# Mutating a minibinder against a PemK/MazF family toxin

The target is a type II toxin-antitoxin system toxin of the PemK/MazF family, from Actinomadura rubrisoli. Its site comprises one face of a helix and neighbouring loop and strand residues.

Target sequence: MAGFRRGGRGRLAPVRRGEVWIVGSRVSGRDQYVLIVGNDLLVESLGSVITVGVEAGEAFAGASMVTVQLTQPFEGTVRAHWVTTVRKDRFERMVGMVDRHTMDVVDAALRAALDL

Starting binder, 93 residues: MRYKEIFKRQLRKNARGDPELVERIERVLRRARRGGEFTEADLEELMRLAPRLKEVDKTVFLLLELYLKSVAEESKSPEEKRLINRALKKYFQ

This is the structural model for those sequences.
């Protein structure tokens, strides 16, 4: 069951690993999508969340060891080398969840990107 | 080309519990480099090794998929692209 999720005042739980969110943009006014990859337990203690970037739209050519094709929650591309921390107050709207298999592939891409 | 070295590093780091498997996979990669592209025989050998790779480390198995996708993307050979995409469909879906 999907619900509206926003940090802070909502009744909803905080962000969780595997969720795709729209976050505030100070530069372009265009929606910025991130995929939560950080440890859920750290979110409460740290106030910010480790994410990777997501681009919406049909995957363009450019398959690599750090790009992962998305079909859920929408057609897009996870870019595992676009690692950023995002403060919890920047999370505006939850778009959906990435499925488990795709998250396993993202995990693999992160290991390649970070040499883990 | 550069993705090969990234894949090899992850292979050595994460599949070192089976060094013979690592060596066999690296031999295929060296052979493909000398020939300039993956042949059908190269891909068949990789796919015969892939189940064992998945058993040893699922992460490196998934990285093999990502690596092969990157090779197909960069390839200028329609046949190499076709062979790789066929292998990806058969063994990674």
């Amino acid at each position: 069951m999907a619900g509206f999720r926003r940090g802070g005042r909502g009744r909803l739980a905080p962000v969780r690993r595997g969720e795709v969110w729209i976050v505030g943009s100070r530069v372009s006014g265009r929606d910025q999508y991130v995929l939560i990859v950080g440890n859920d337990l750290l979110v409460e203690s740290l106030g910010s969340v480790i994410t990777v970037g997501v681009e919406a739209g049909e995957a363009f050519a450019g398959a690599s060891m750090v790009t992962v094709q998305l079909t859920q929650p929408f057609e897009g591309t996870v870019r595992a080398h676009w690692v950023t921390t995002v403060r919890k107050d920047r999370f505006e709207r939850m778009v959906g969840m990435v499925d488990r298999h795709t998250m396993d592939v993202v995990d693999a891409a992160l290991r390649a990107a970070l040499d883990l | 080309m550069r993705y090969k070295e990234i894949f090899k590093r992850q292979l050595r780091k994460n599949a070192r519990g089976d060094p013979e498997l690592v060596e066999r996979i690296e031999r295929v990669l060296r052979r493909a480099r000398r020939g300039g592209e993956f042949t059908e025989a190269d891909l068949e050998e990789l796919m015969r090794l892939a189940p064992r790779l998945k058993e040893v480390d699922k992460t490196v198995f998934l990285l093999l998929e990502l690596y092969l996708k990157s090779v197909a993307e960069e390839s200028k050979s329609p046949e190499e692209k076709r062979l790789i995409n066929r292998a990806l469909k058969k063994y990674f879906q």

Initially, binder helices 1 and 4 both packed against target M65. Helix 4 also lay along target D104, V105, A108, R111 and A112, while helix 1 reached target D115 and L116.

All structures and outcomes here were computed, not measured in an assay. Each variant was built on and compared with the reference, the best design up to that point.

## L63Q

Predicted binding improved greatly after L63Q. In binder helix 4, leucine had packed against target M65, A108 and A112. Glutamine gave up A112 but added a hydrogen bond to the A108 backbone, and binder L66 gained contact with A108. An amide that could both pack and bond probably suited this spot. This variant became the reference.

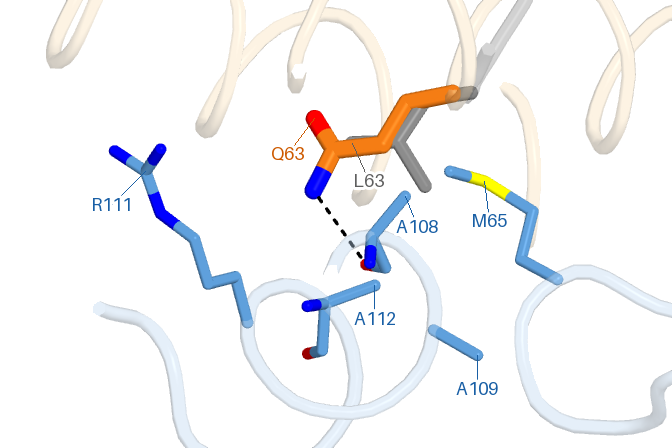
L63Q near target M65, A108 and A112, with the old side chain gray, the new one orange and target residues blue. Dashes in these pictures mark polar contacts in a single prediction; a bond that most other predictions lack is treated as absent in the text.

## L66N and E73R

With L66N and E73R, the binder was predicted to fall far behind the reference. Binder L66 had nestled among target M65, V105, A108 and A109. Asparagine kept only V105 and hydrogen-bonded to the backbone of target S64 and T67. Further along helix 4, position 73 shifted from target A63 to A61. Lost hydrophobic packing was a plausible cause, but neither mutation was isolated.

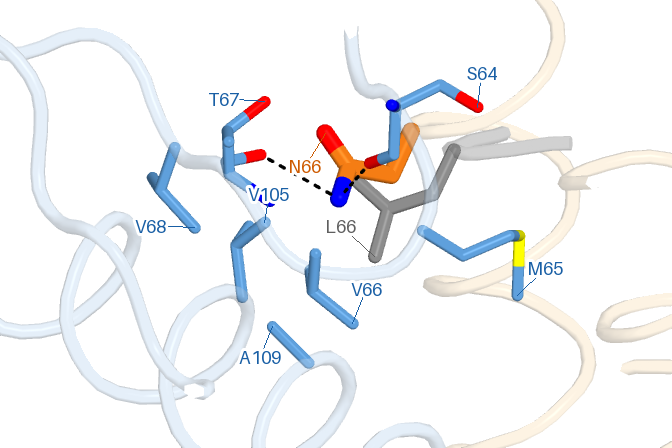
L66N beside target S64, M65, T67 and V105.

## I6M and L66S

Upon I6M and L66S, the complex was expected to form less readily. In binder helix 1, methionine kept isoleucine's contact with target M65 and added A112. Serine at 66 only grazed target S64, M65 and V105, perhaps leaving leucine's space unfilled, although I6M could also have contributed.

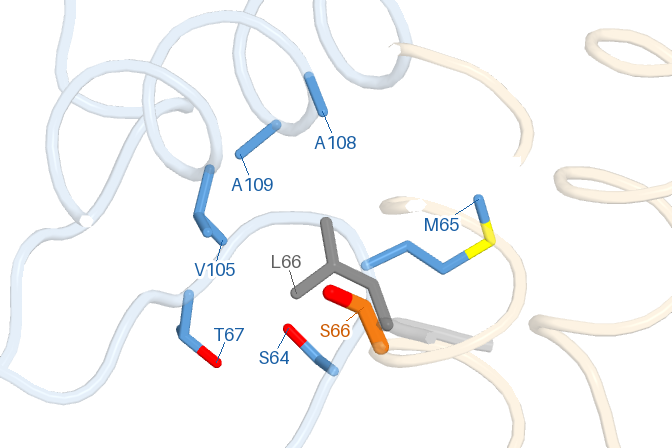
L66S among target S64, M65 and V105.

## K13S and L66K

Modelled binding dropped sharply after K13S and L66K, and no reliable pose emerged. Binder K13, in helix 1, had formed a salt bridge and a backbone hydrogen bond with target D115. Removing that charge, or introducing one at the hydrophobic position 66, could each have been costly.

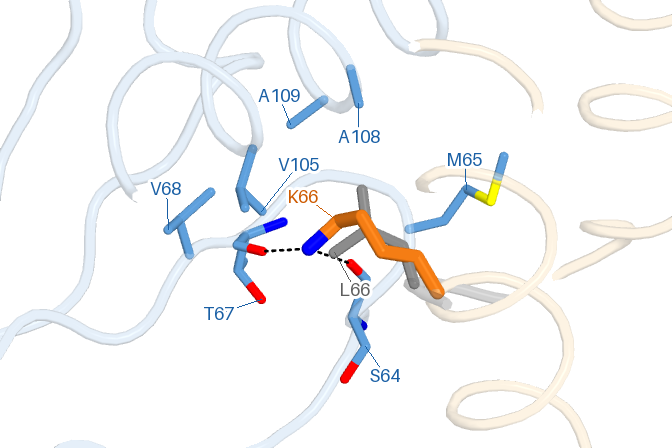
L66K near target M65, V105, A108 and A109.

## F7Y and L66K

Carrying F7Y and L66K, the binder was predicted to do far worse than the reference, again without a dependable pose. Binder F7, in helix 1, had rested on target M65, and tyrosine added a hydroxyl to its ring. The recurrence of L66K cast suspicion on the lysine without clearing F7Y.

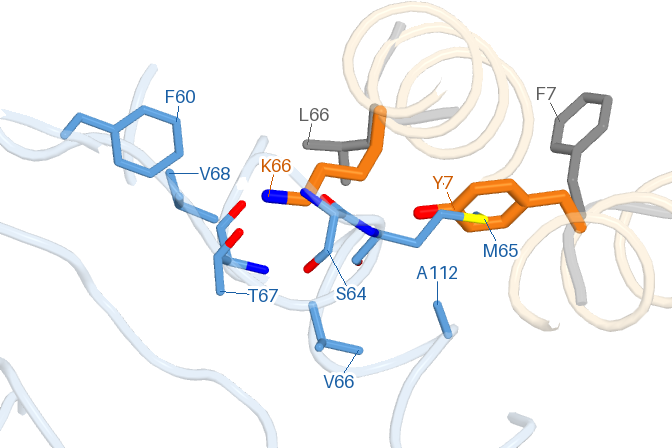
L66K and F7Y laid onto the earlier design's pose, near target S64, M65 and A112.

## S70A

With S70A, the modelled complex formed about as readily as before. Both side chains packed on target S64 from binder helix 4, suggesting that the hydroxyl was dispensable. The reference kept serine.

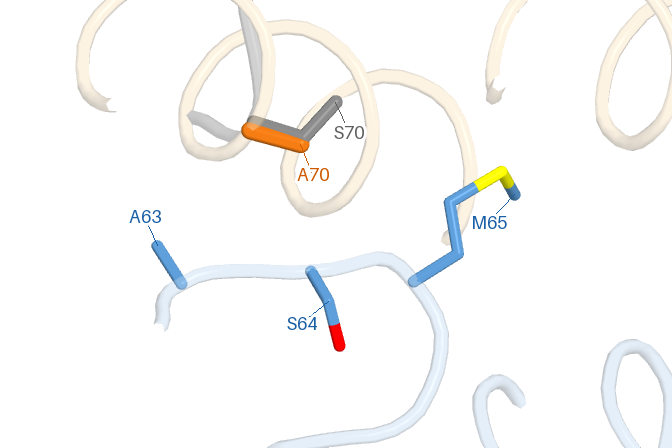
S70A beside target A63, S64 and M65.

## Q10R

Predicted binding weakened after Q10R. In binder helix 1, glutamine had packed on target A112. Arginine instead reached target D115 and L116, bonding to their backbone and forming a salt bridge with D115. Meanwhile, binder K13 lost its own bridge to D115, and binder N14 its hydrogen bond to target R111. The arginine apparently displaced useful interactions.

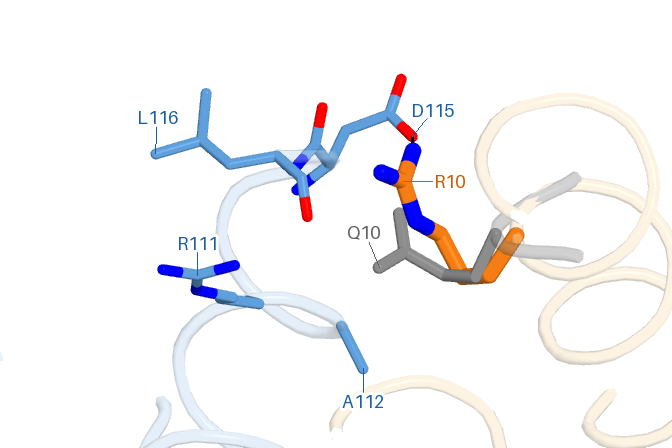
Q10R near target R111, A112, D115 and L116.

## Y67I

The Y67I binder was expected to underperform the reference. Both residues touched target M65 from helix 4. Elsewhere, binder S70 and E73 gained contacts with target A63, while binder K58 stopped packing on target D104. The branched side chain may have shifted the helix, but the contacts gave no clear explanation.

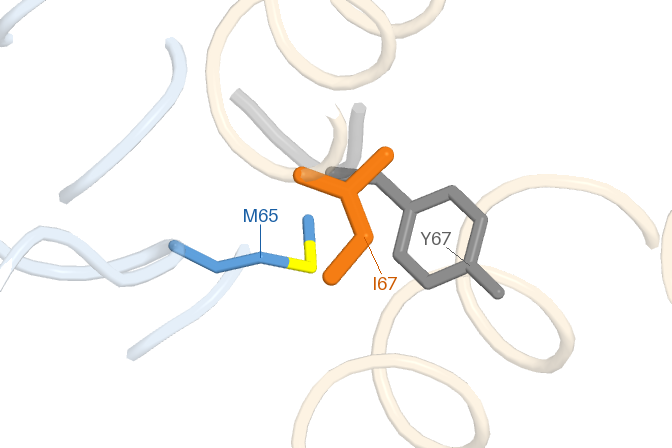
Y67I next to target M65.

## E73A

Upon E73A, the complex was predicted to form about as readily. Alanine packed on target A63 just as glutamate had, so the charge at this binder position seemed to matter little. The reference was unchanged.

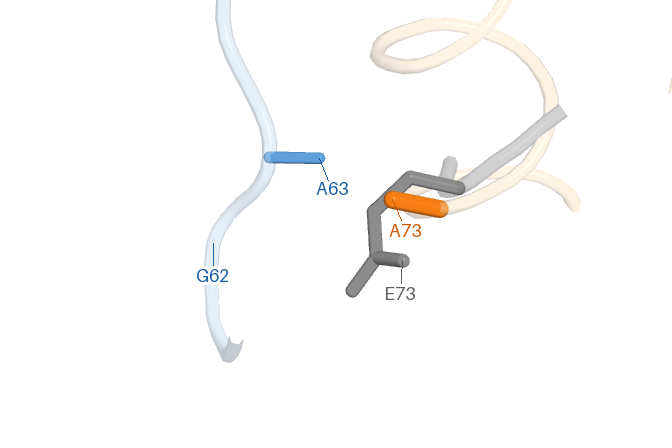
E73A beside target G62 and A63.

## L62M

Computed binding declined after L62M. This residue in binder helix 4 packed on target D104 and V105 both before and after, so its partners did not explain the decline. Methionine's greater flexibility may have made it costlier to hold in place.

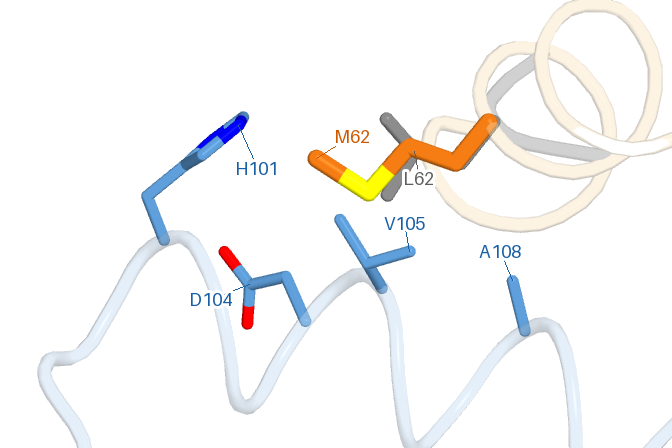
L62M near target H101, D104, V105 and A108.

## L66F

With L66F alone, the binder was predicted to trail the reference by a wide margin, and could not be placed with confidence. Phenylalanine is hydrophobic too, but its rigid ring was probably too bulky for the space among target M65, V105, A108 and A109. Shape appeared to matter as well as chemistry.

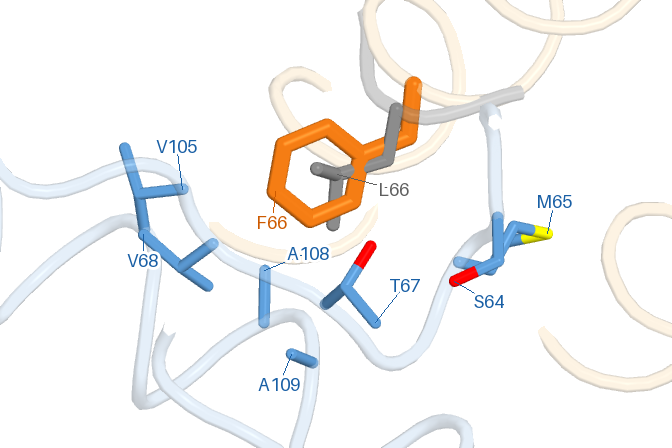
L66F among target M65, V105, A108 and A109.

## Q10W and L66F

Upon Q10W and L66F, the complex was expected to form far less readily, and its arrangement was uncertain. Tryptophan added bulk where binder Q10 had met target A112. Since L66F alone had already caused a large drop, little could be learned about Q10W.

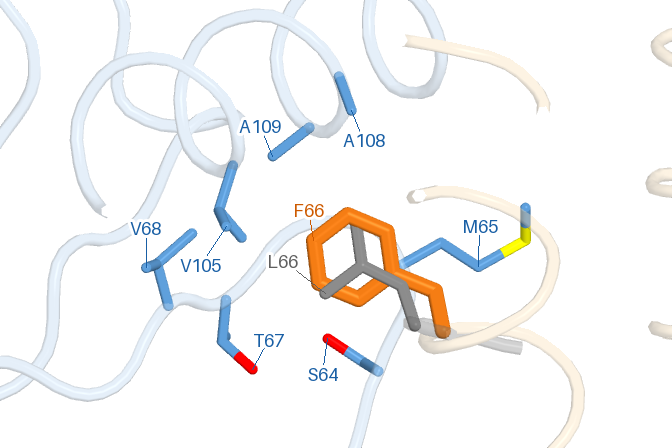
L66F near target S64, M65, V105 and A109.

## T59S and E73S

Predicted binding improved after T59S and E73S, both in binder helix 4. Serine at 59 lacked threonine's methyl but kept its packing on target A108 and R111 and its hydrogen bond to R111. Serine at 73 still touched target A63 and added a hydrogen bond to its backbone. Either mutation could have helped, and both were carried into the new reference.

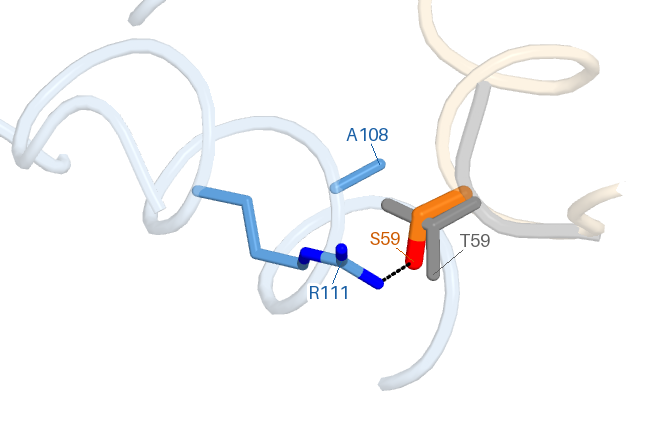
T59S beside target A108 and R111.

## Y3N

With Y3N, the binder was predicted to outbind the reference. Near the start of helix 1, asparagine preserved tyrosine's packing on target S64 and M65 and added a hydrogen bond to the M65 backbone. As with L63Q, an amide reaching target backbone was the likely advantage. This variant became the reference.

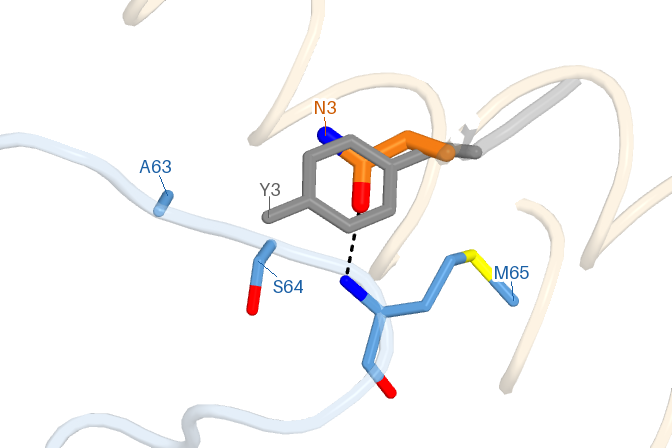
Y3N beside target A63, S64 and M65.

## F7H

Upon F7H, the modelled complex formed much less readily, with no trustworthy pose. Histidine's smaller, more polar ring was presumably a poor substitute for binder F7 against the hydrophobic side chain of target M65.

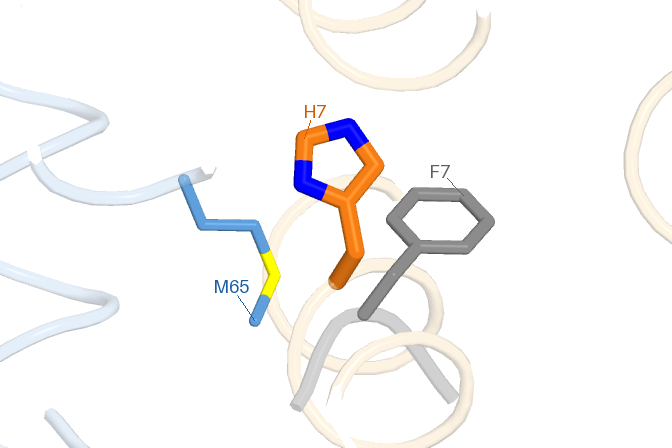
F7H next to target M65.

## S73D

Predicted binding was essentially unchanged after S73D. Aspartate retained serine's packing and backbone hydrogen bond with target A63, again suggesting that negative charge mattered little at binder position 73. The reference kept serine.

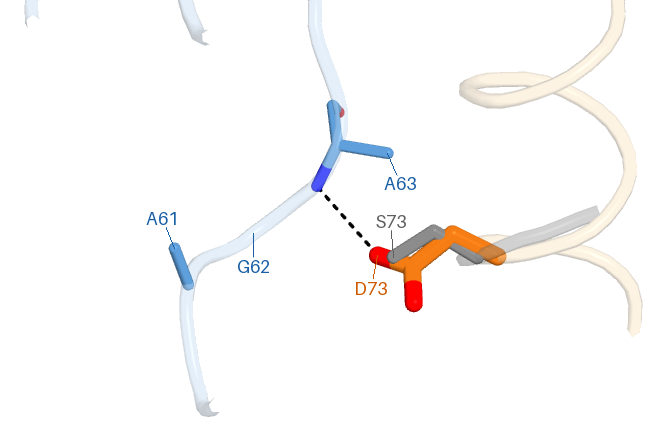
S73D near target A61, G62 and A63.

## The final design

The best design combined Y3N, T59S, L63Q and E73S. It was predicted to bind far better than the starting binder, with a confidently modelled interface.

Final sequence: MRNKEIFKRQLRKNARGDPELVERIERVLRRARRGGEFTEADLEELMRLAPRLKEVDKSVFLQLELYLKSVASESKSPEEKRLINRALKKYFQ

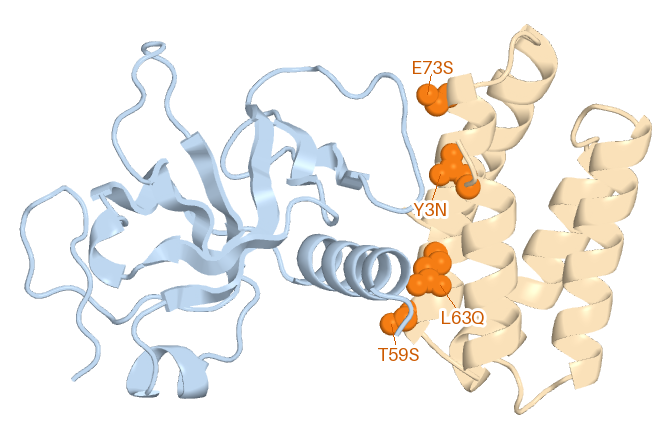
The final complex, with the target pale blue, the binder pale orange and side chains that differ from the start as orange spheres.

## What this target wants from a binder

The predictions favored hydrophobic packing around target M65 and V105: phenylalanine at binder position 7 and leucine at 62 and 66. Every variant replacing L66 fared worse, though only phenylalanine was tested alone. Tyrosine was preferred to isoleucine at binder position 67, despite making no direct contact in the final model.

Beside that patch, they favored amides that bonded to target backbone, with binder Q63 reaching A108 and binder N3 reaching M65. Serines at binder positions 59 and 73 were favored as a pair, although 73 also tolerated alanine or aspartate, and 70 tolerated alanine.

The final model also paired charges: binder R9 and K13 with target D115, binder D57 with target R111, and binder K58 with target D104. None of these binder residues was mutated alone.

The predictions argued against histidine at binder position 7, methionine at 62, an aromatic ring or probably a polar side chain at 66, and arginine at 10, where new bonds came at the expense of existing ones.